An arginine, with its long arm and charged tip, sat at one edge of a largely hydrophobic patch on the target, a pyrin domain-containing protein from Colubroidea snakes. A helical minibinder of 94 residues lay across that patch. All the structures and binding outcomes here came from models, and none was measured.

Target sequence: MVDALERLEERDIKMFKSKLRDVAVPRGNKIPRGRLENADRLDLVELLVEFYEEKAATLMITILEGMGCKKNASNLSKGMDVLKYN

Starting binder: SNNAEMALMASLVAAFLIRLVRYLEAKKKKSKKDKKLIARAEKKIAALEKLEKEMKELEKAGEEDKELEAEVEKTLLEAFMLIEEIFANIKASQ

Predicted structure:
Amino acid sequence: MVDALERLEERDIKMFKSKLRDVAVPRGNKIPRGRLENADRLDLVELLVEFYEEKAATLMITILEGMGCKKNASNLSKGMDVLKYN
Amino acid sequence: SNNAEMALMASLVAAFLIRLVRYLEAKKKKSKKDKKLIARAEKKIAALEKLEKEMKELEKAGEEDKELEAEVEKTLLEAFMLIEEIFANIKASQ
Repeated sequence: MVDALERLEERDIKMFKSKLRDVAVPRGNKIPRGRLENADRLDLVELLVEFYEEKAATLMITILEGMGCKKNASNLSKGMDVLKYN
Repeated sequence: SNNAEMALMASLVAAFLIRLVRYLEAKKKKSKKDKKLIARAEKKIAALEKLEKEMKELEKAGEEDKELEAEVEKTLLEAFMLIEEIFANIKASQ
């Protein structure tokens, strides 16, 4: 059916998980590998909020930049900086 | 692959708003501001989900649409602004 589209989405999510696993948690242990392995998009968001709290949105931008979304992520990061400090 | 990346961003940011809406809806007593934020978030979730579908269709067709890309960028920025507003509201309620 549309298994190829599902495999693309799964690959992108898997790459996101890989990047998230490599990010150091500032105050704690790494996100448990078992929680990331089978996480869907809502589970990933819950993990981001749980471990990074108000910094979760910024971290998501950073990971997306690392995945090759550099043009869009850079524009978004600049908009976030302006909002926070102006 | 830019279309696929934008679809992923729209999907993850929509999921972020969904999680925050669930938090706000679960509050025992919702303020007027809580209800306003929920309504704004629901509109943005719908917009992001529509844009996700459109970016996936462009990817499937092997096409590029720079006006749609600009709309995704604008909507993502507005969604992040809203996420920050919701976090500030949650912190103020503690």

The binder's helix 1 ran past the target's N72, L64, R41 and V45, while helix 3 covered the target's I61, L76, M80 and L83. Each candidate was made from the best design up to that point, called the parent, and compared with it.

The first candidate carried Y23→R in helix 1, where the tyrosine had no lasting contact with the target. What the change did, basically, was boost predicted binding by a large margin. The arginine only grazed the target's V49 and E53. Elsewhere the binder's E5 gained a hydrogen bond to the target's N72, while its I18, R19 and E52 each lost a contact. A positive charge near E53 may have helped, but the contacts did not explain so large a gain. This candidate became the parent.

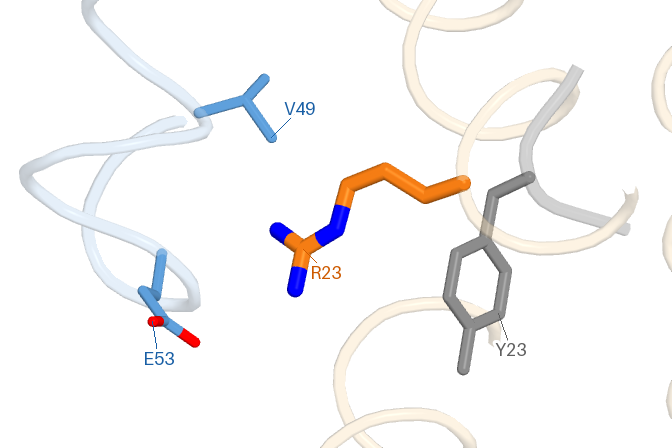
Y23→R beside the target's V49 and E53, with the old side chain in gray, the new one in orange and target residues in blue. These views use one predicted model apiece and draw its polar contacts as dashes; the text counts only contacts that most of the models share.

Next came L77→A in helix 3, replacing a leucine that rested on the target's L76, G79, M80 and L83. The computed binding call was a loss. Alanine reached only G79, so its methyl group was probably too short to cover the surrounding hydrophobic side chains. The parent kept its leucine.

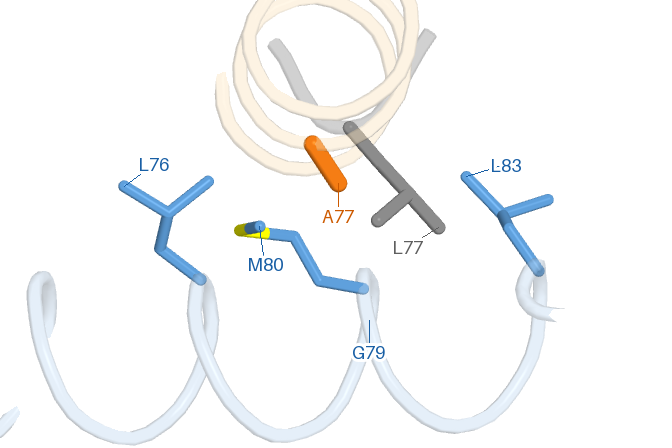
L77→A with the target's L76, G79, M80 and L83.

M9→F altered a helix 1 methionine that lay against the target's L64 and N72. Relative to the parent, it was predicted to be detrimental to binding. The ring kept those partners and added the target's C69 and A73, but the binder's L12 lost the target's M60. A rigid ring may have displaced its neighbor where flexible methionine had not, and the change was dropped.

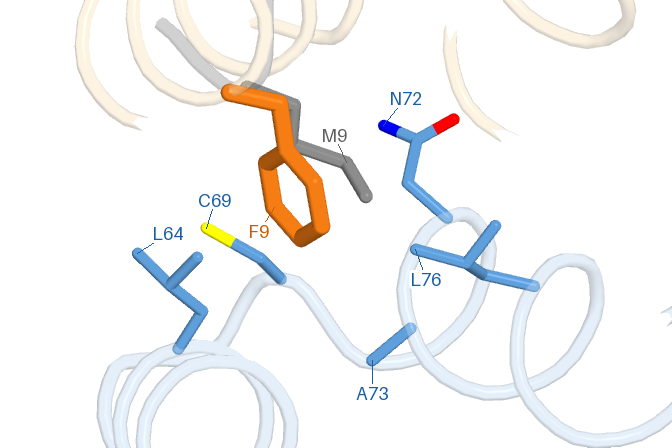
M9→F with the target's L64, C69, N72, A73 and L76.

One candidate combined N2→D with L77→I. The binder's N2 had hydrogen-bonded to the target's N72, and L77 had covered the patch from the target's L76 to L83. In summary, predicted binding moved downward. Aspartate merely brushed N72, and isoleucine held only the target's L76. New contacts from the binder's M9, E73 and L76 evidently did not compensate. Either change could have been responsible, and neither was kept.

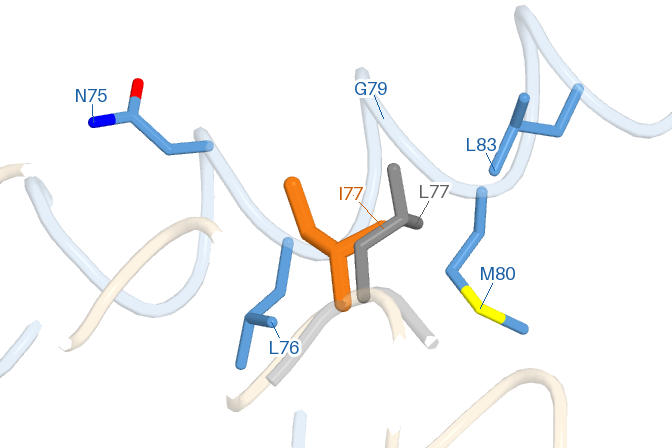
L77→I with the target's N75, L76, G79, M80 and L83.

L77→Q and M81→E came together in helix 3, where the leucine covered that same patch and the methionine leaned on the target's L83. What the pair did, basically, was reduce modelled binding. Glutamine just skimmed the target's N75, L76 and G79, while glutamate still met L83, and the binder's R19 gained a salt bridge to the target's E46. Polar groups probably made poor cover for this greasy surface, though the two effects could not be separated. The parent stayed.

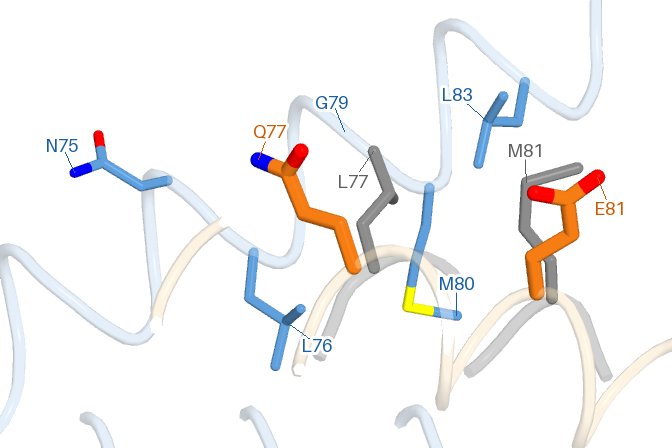
L77→Q and M81→E with the target's N75, L76, G79, M80 and L83.

F80→R replaced a helix 3 phenylalanine seated among the target's A57, I61, L76 and M80. The predicted call was a large loss of binding. The binder could no longer be placed reliably, so no new contacts could be read. Burying a charge among nonpolar side chains is costly, which likely contributed, and the change was discarded.

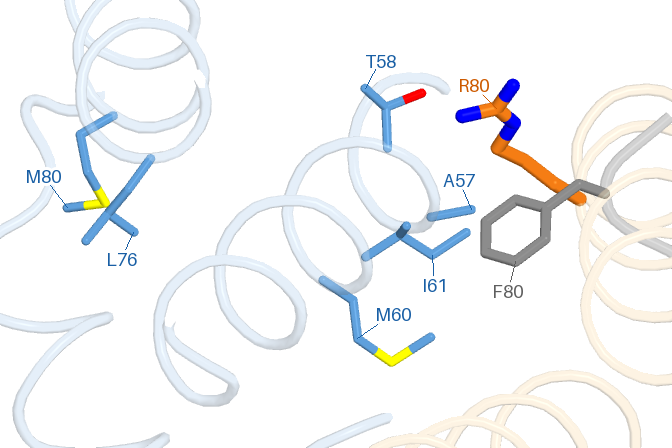
F80→R with the target's A57, T58, M60, I61, L76 and M80.

Q94→D changed the binder's C-terminal residue, which had no regular partner on the target. It was predicted to be detrimental relative to the parent. Aspartate found no partner either, and the binder's F87 lost the target's V49. Repulsion from the target's E53 was conceivable, but the contacts gave no clear cause. Glutamine stayed.

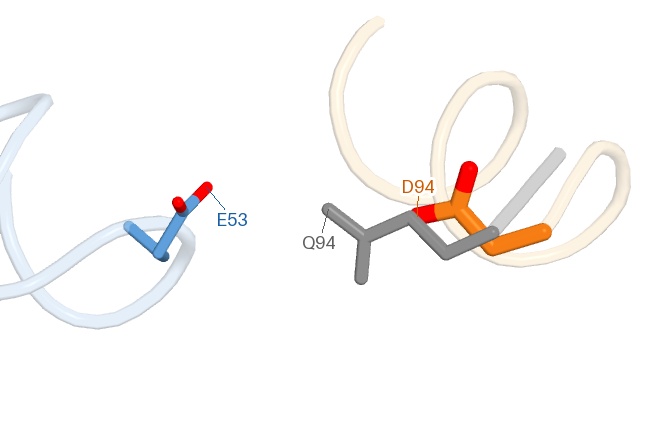
Q94→D with the target's E53.

M81→S was made where the binder's methionine met the target's L83. For computed binding, the direction was downward. Serine hardly reached L83, suggesting that this position needed a longer, nonpolar side chain to cover the leucine. The parent retained methionine.

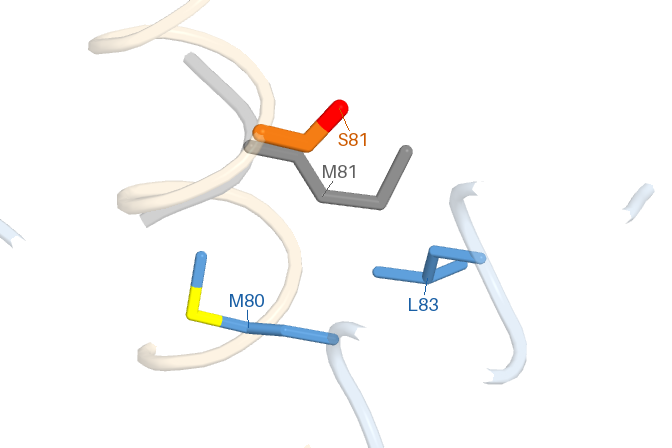
M81→S with the target's M80 and L83.

Another candidate paired F80→W with F87→H. The binder's F80 had occupied the pocket formed by the target's A57, I61, L76 and M80, and F87 had lain on the target's V49, E53 and E54. What these changes did, basically, was cut predicted binding sharply. No trustworthy arrangement of the complex emerged. A bulkier ring at position 80, a more polar one at 87, or both could have been the cause, and neither went forward.

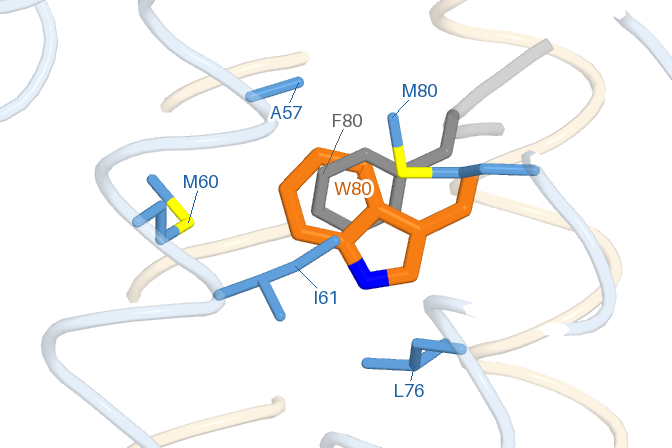
F80→W with the target's A57, M60, I61, L76 and M80.

L77→I was then made alone, on the leucine that touched the target's L76, G79, M80 and L83. The modelled binding call was a loss. This time isoleucine kept all those partners, but the binder's E84 lost the target's M80, while its K60 picked up the target's L5. Isoleucine branches closer to the backbone and may have fitted less closely. With every replacement here faring worse, leucine's shape seemed to matter as well as its hydrophobicity, and it stayed.

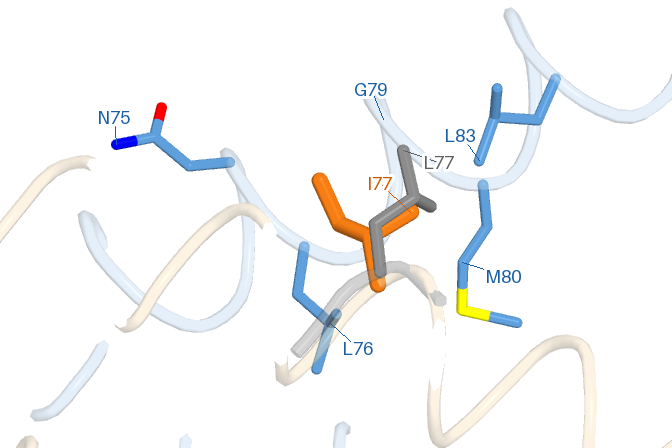
L77→I with the target's N75, L76, G79, M80 and L83.

F80→H put a smaller, polar ring in place of the phenylalanine that touched the target's A57, I61, L76 and M80. Relative to the parent, it was predicted to be strongly detrimental. Histidine kept A57 and M80 and hydrogen-bonded to the target's T58, but let go of I61 and L76. Helix 1 contacts also shifted, with the binder's E5 and M9 losing their links to the target's N72. The new hydrogen bond apparently could not repay the lost hydrophobic packing, and histidine was not adopted.

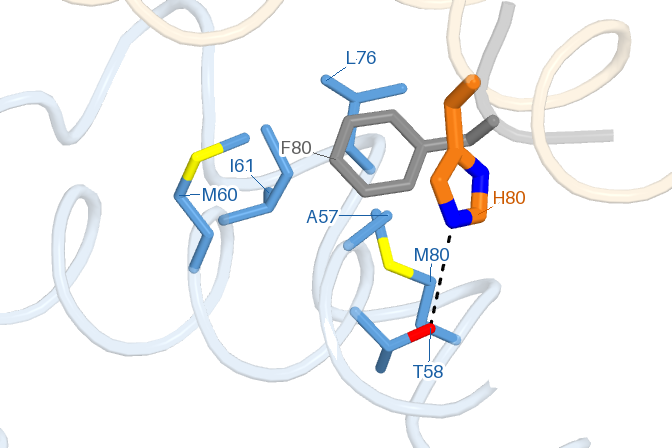
F80→H with the target's A57, T58, M60, I61, L76 and M80.

F80→E placed an acid where the ring had sat between the target's I61 and M80. In summary, predicted binding went steeply downward. As with arginine, the model settled on no dependable position for the binder. The pocket seemed to reject charge of either sign, and the parent was unchanged.

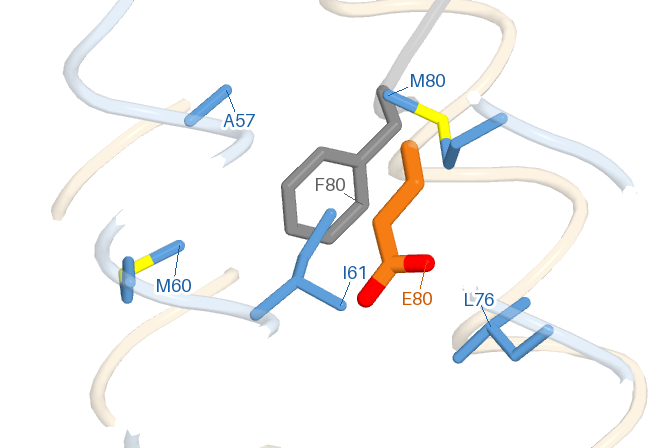
F80→E with the target's A57, M60, I61, L76 and M80.

F16→M altered the helix 1 ring that lay on the target's V45, V49, A56, A57 and M60. What it did, basically, was leave computed binding about as it was. Methionine reached the same residues, while the binder's L12 traded the target's M60 for V45. This position probably needed hydrophobic bulk more than an aromatic ring. With no gain, the parent kept phenylalanine.

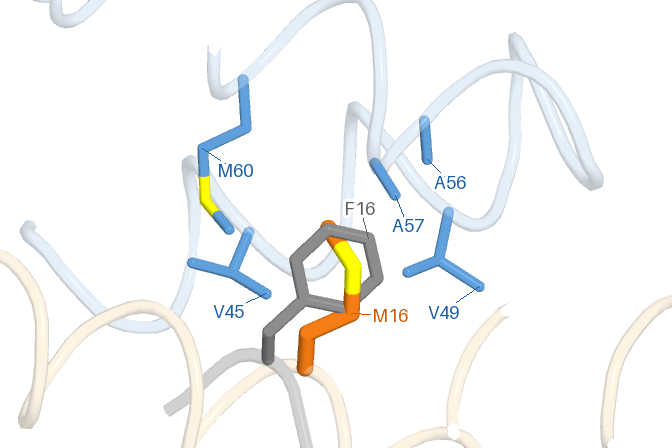
The binder's F16→M with the target's V45, V49, A56, A57 and M60.

F16→M was also combined with L76→E. The binder's F16 had covered the surface around the target's V45 and M60, whereas its L76 had only grazed the target's own L76. The predicted binding call was a loss. Methionine no longer reached the target's V49, and glutamate sat loosely by the target's N72 and L76. The binder's N2, E5 and M9 all lost their links to N72, despite some new contacts elsewhere. Since F16→M alone had been about neutral, the glutamate was the likelier cause, perhaps by disturbing the arrangement around N72. Neither change was kept.

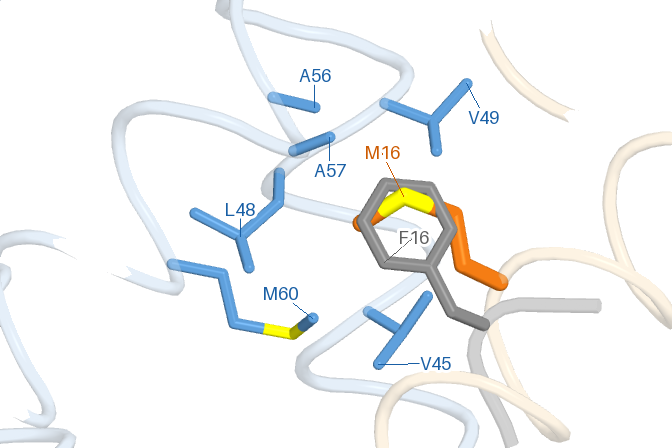
The binder's F16→M with the target's V45, L48, V49, A56, A57 and M60.

F80→Y added a hydroxyl to the ring lodged among the target's A57, I61, L76 and M80. It was predicted to be highly detrimental compared with the parent. Tyrosine kept those partners, yet the binder's E5, L77 and F87 lost the target's N72, L76 and V49, respectively. The pocket may have had no room for the hydroxyl unless the whole binder shifted. Phenylalanine stayed.

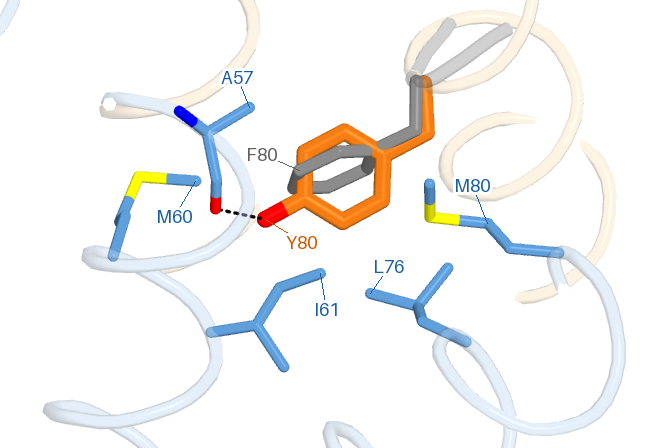
F80→Y with the target's A57, M60, I61, L76 and M80.

F80→W was made by itself, again replacing the ring held by the target's A57, I61, L76 and M80. The direction of modelled binding was sharply downward. Tryptophan kept these contacts and added the target's M60, so the contacts alone did not explain the result. Taken together, the variants suggested a pocket matched to a wholly nonpolar ring of phenylalanine's size. The parent again stood.

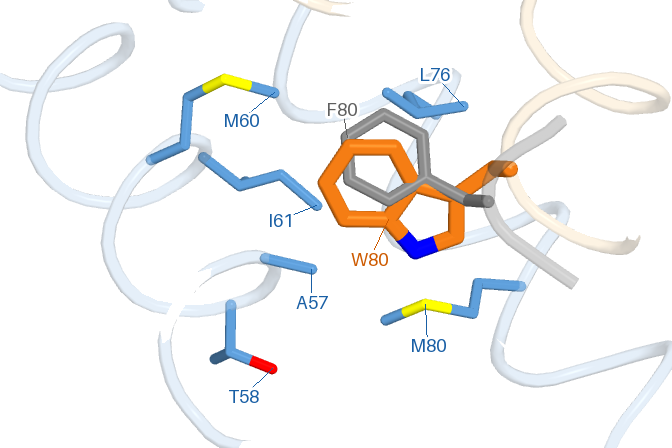
F80→W with the target's A57, T58, M60, I61, L76 and M80.

L12→W changed a helix 1 leucine that touched the target's F16, R41 and M60. What it did, basically, was raise predicted binding greatly. Tryptophan kept those partners and extended to the target's I13, L44, V45 and L64. The binder's L8, A15 and I18 gained the target's C69, R41 and L42, respectively, although S11 lost its hydrogen bond to R41 and A15 left V45. The broad ring probably filled a hydrophobic hollow that leucine had only partly occupied. This candidate became the parent.

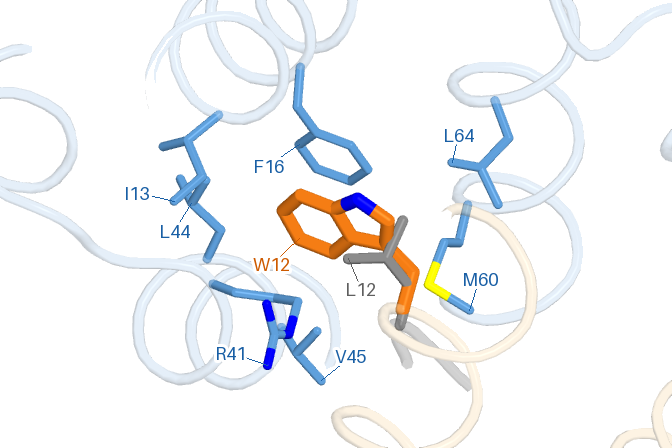
L12→W with the target's I13, F16, R41, L44, V45, M60 and L64.

A10→N in helix 1 came with K50→Y in helix 2, and neither original residue had a persistent contact with the target. The computed binding call was a gain. The new side chains stayed off the target too, and the binder's L8 lost the target's C69. The contacts offered no explanation, and neither change could be credited alone. Both were carried forward.

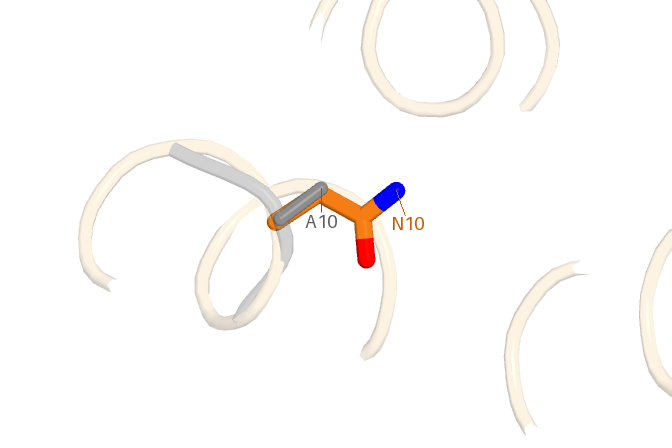
A10→N, with no target residue near enough to be drawn.

That candidate was the best overall. It carried Y23→R, L12→W, A10→N and K50→Y, was predicted to bind far better than the starting design, and had a confidently modelled interface.

Final binder: SNNAEMALMNSWVAAFLIRLVRRLEAKKKKSKKDKKLIARAEKKIAALEYLEKEMKELEKAGEEDKELEAEVEKTLLEAFMLIEEIFANIKASQ

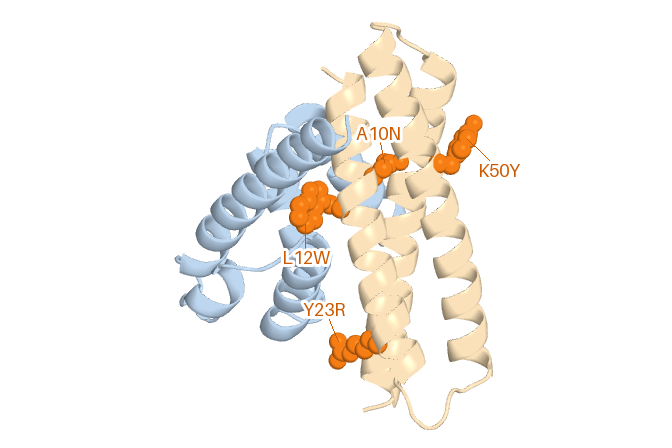
The final complex, with the target in pale blue, the binder in pale orange and side chains that differ from the start as orange spheres.

For this target, the predictions favored hydrophobic side chains fitted to each pocket. On the binder's helix 1, that meant tryptophan at 12 in the hollow beside the target's R41, flexible methionine at 9, and phenylalanine or methionine at 16. On helix 3, it meant phenylalanine at 80, leucine at 77 and methionine at 81, with F87 covering the target's V49, E53 and E54.

Polar contacts bordered this core in the final model. The binder's N2 and E5 hydrogen-bonded to the target's N72, and its R19 and E84 formed salt bridges with the target's E46 and K84. The predictions also favored arginine at binder position 23 and the N10 and Y50 pair, for reasons that remained unclear.

Above all, the predictions argued against charge, polarity or extra bulk at binder position 80. They also disfavored shortening 77 or 81, isoleucine at 77, phenylalanine at 9, aspartate at 94 and probably glutamate at 76. Touching more of the target was not enough in itself: tryptophan widened the contact at both 12 and 80, but improved predicted binding only at 12.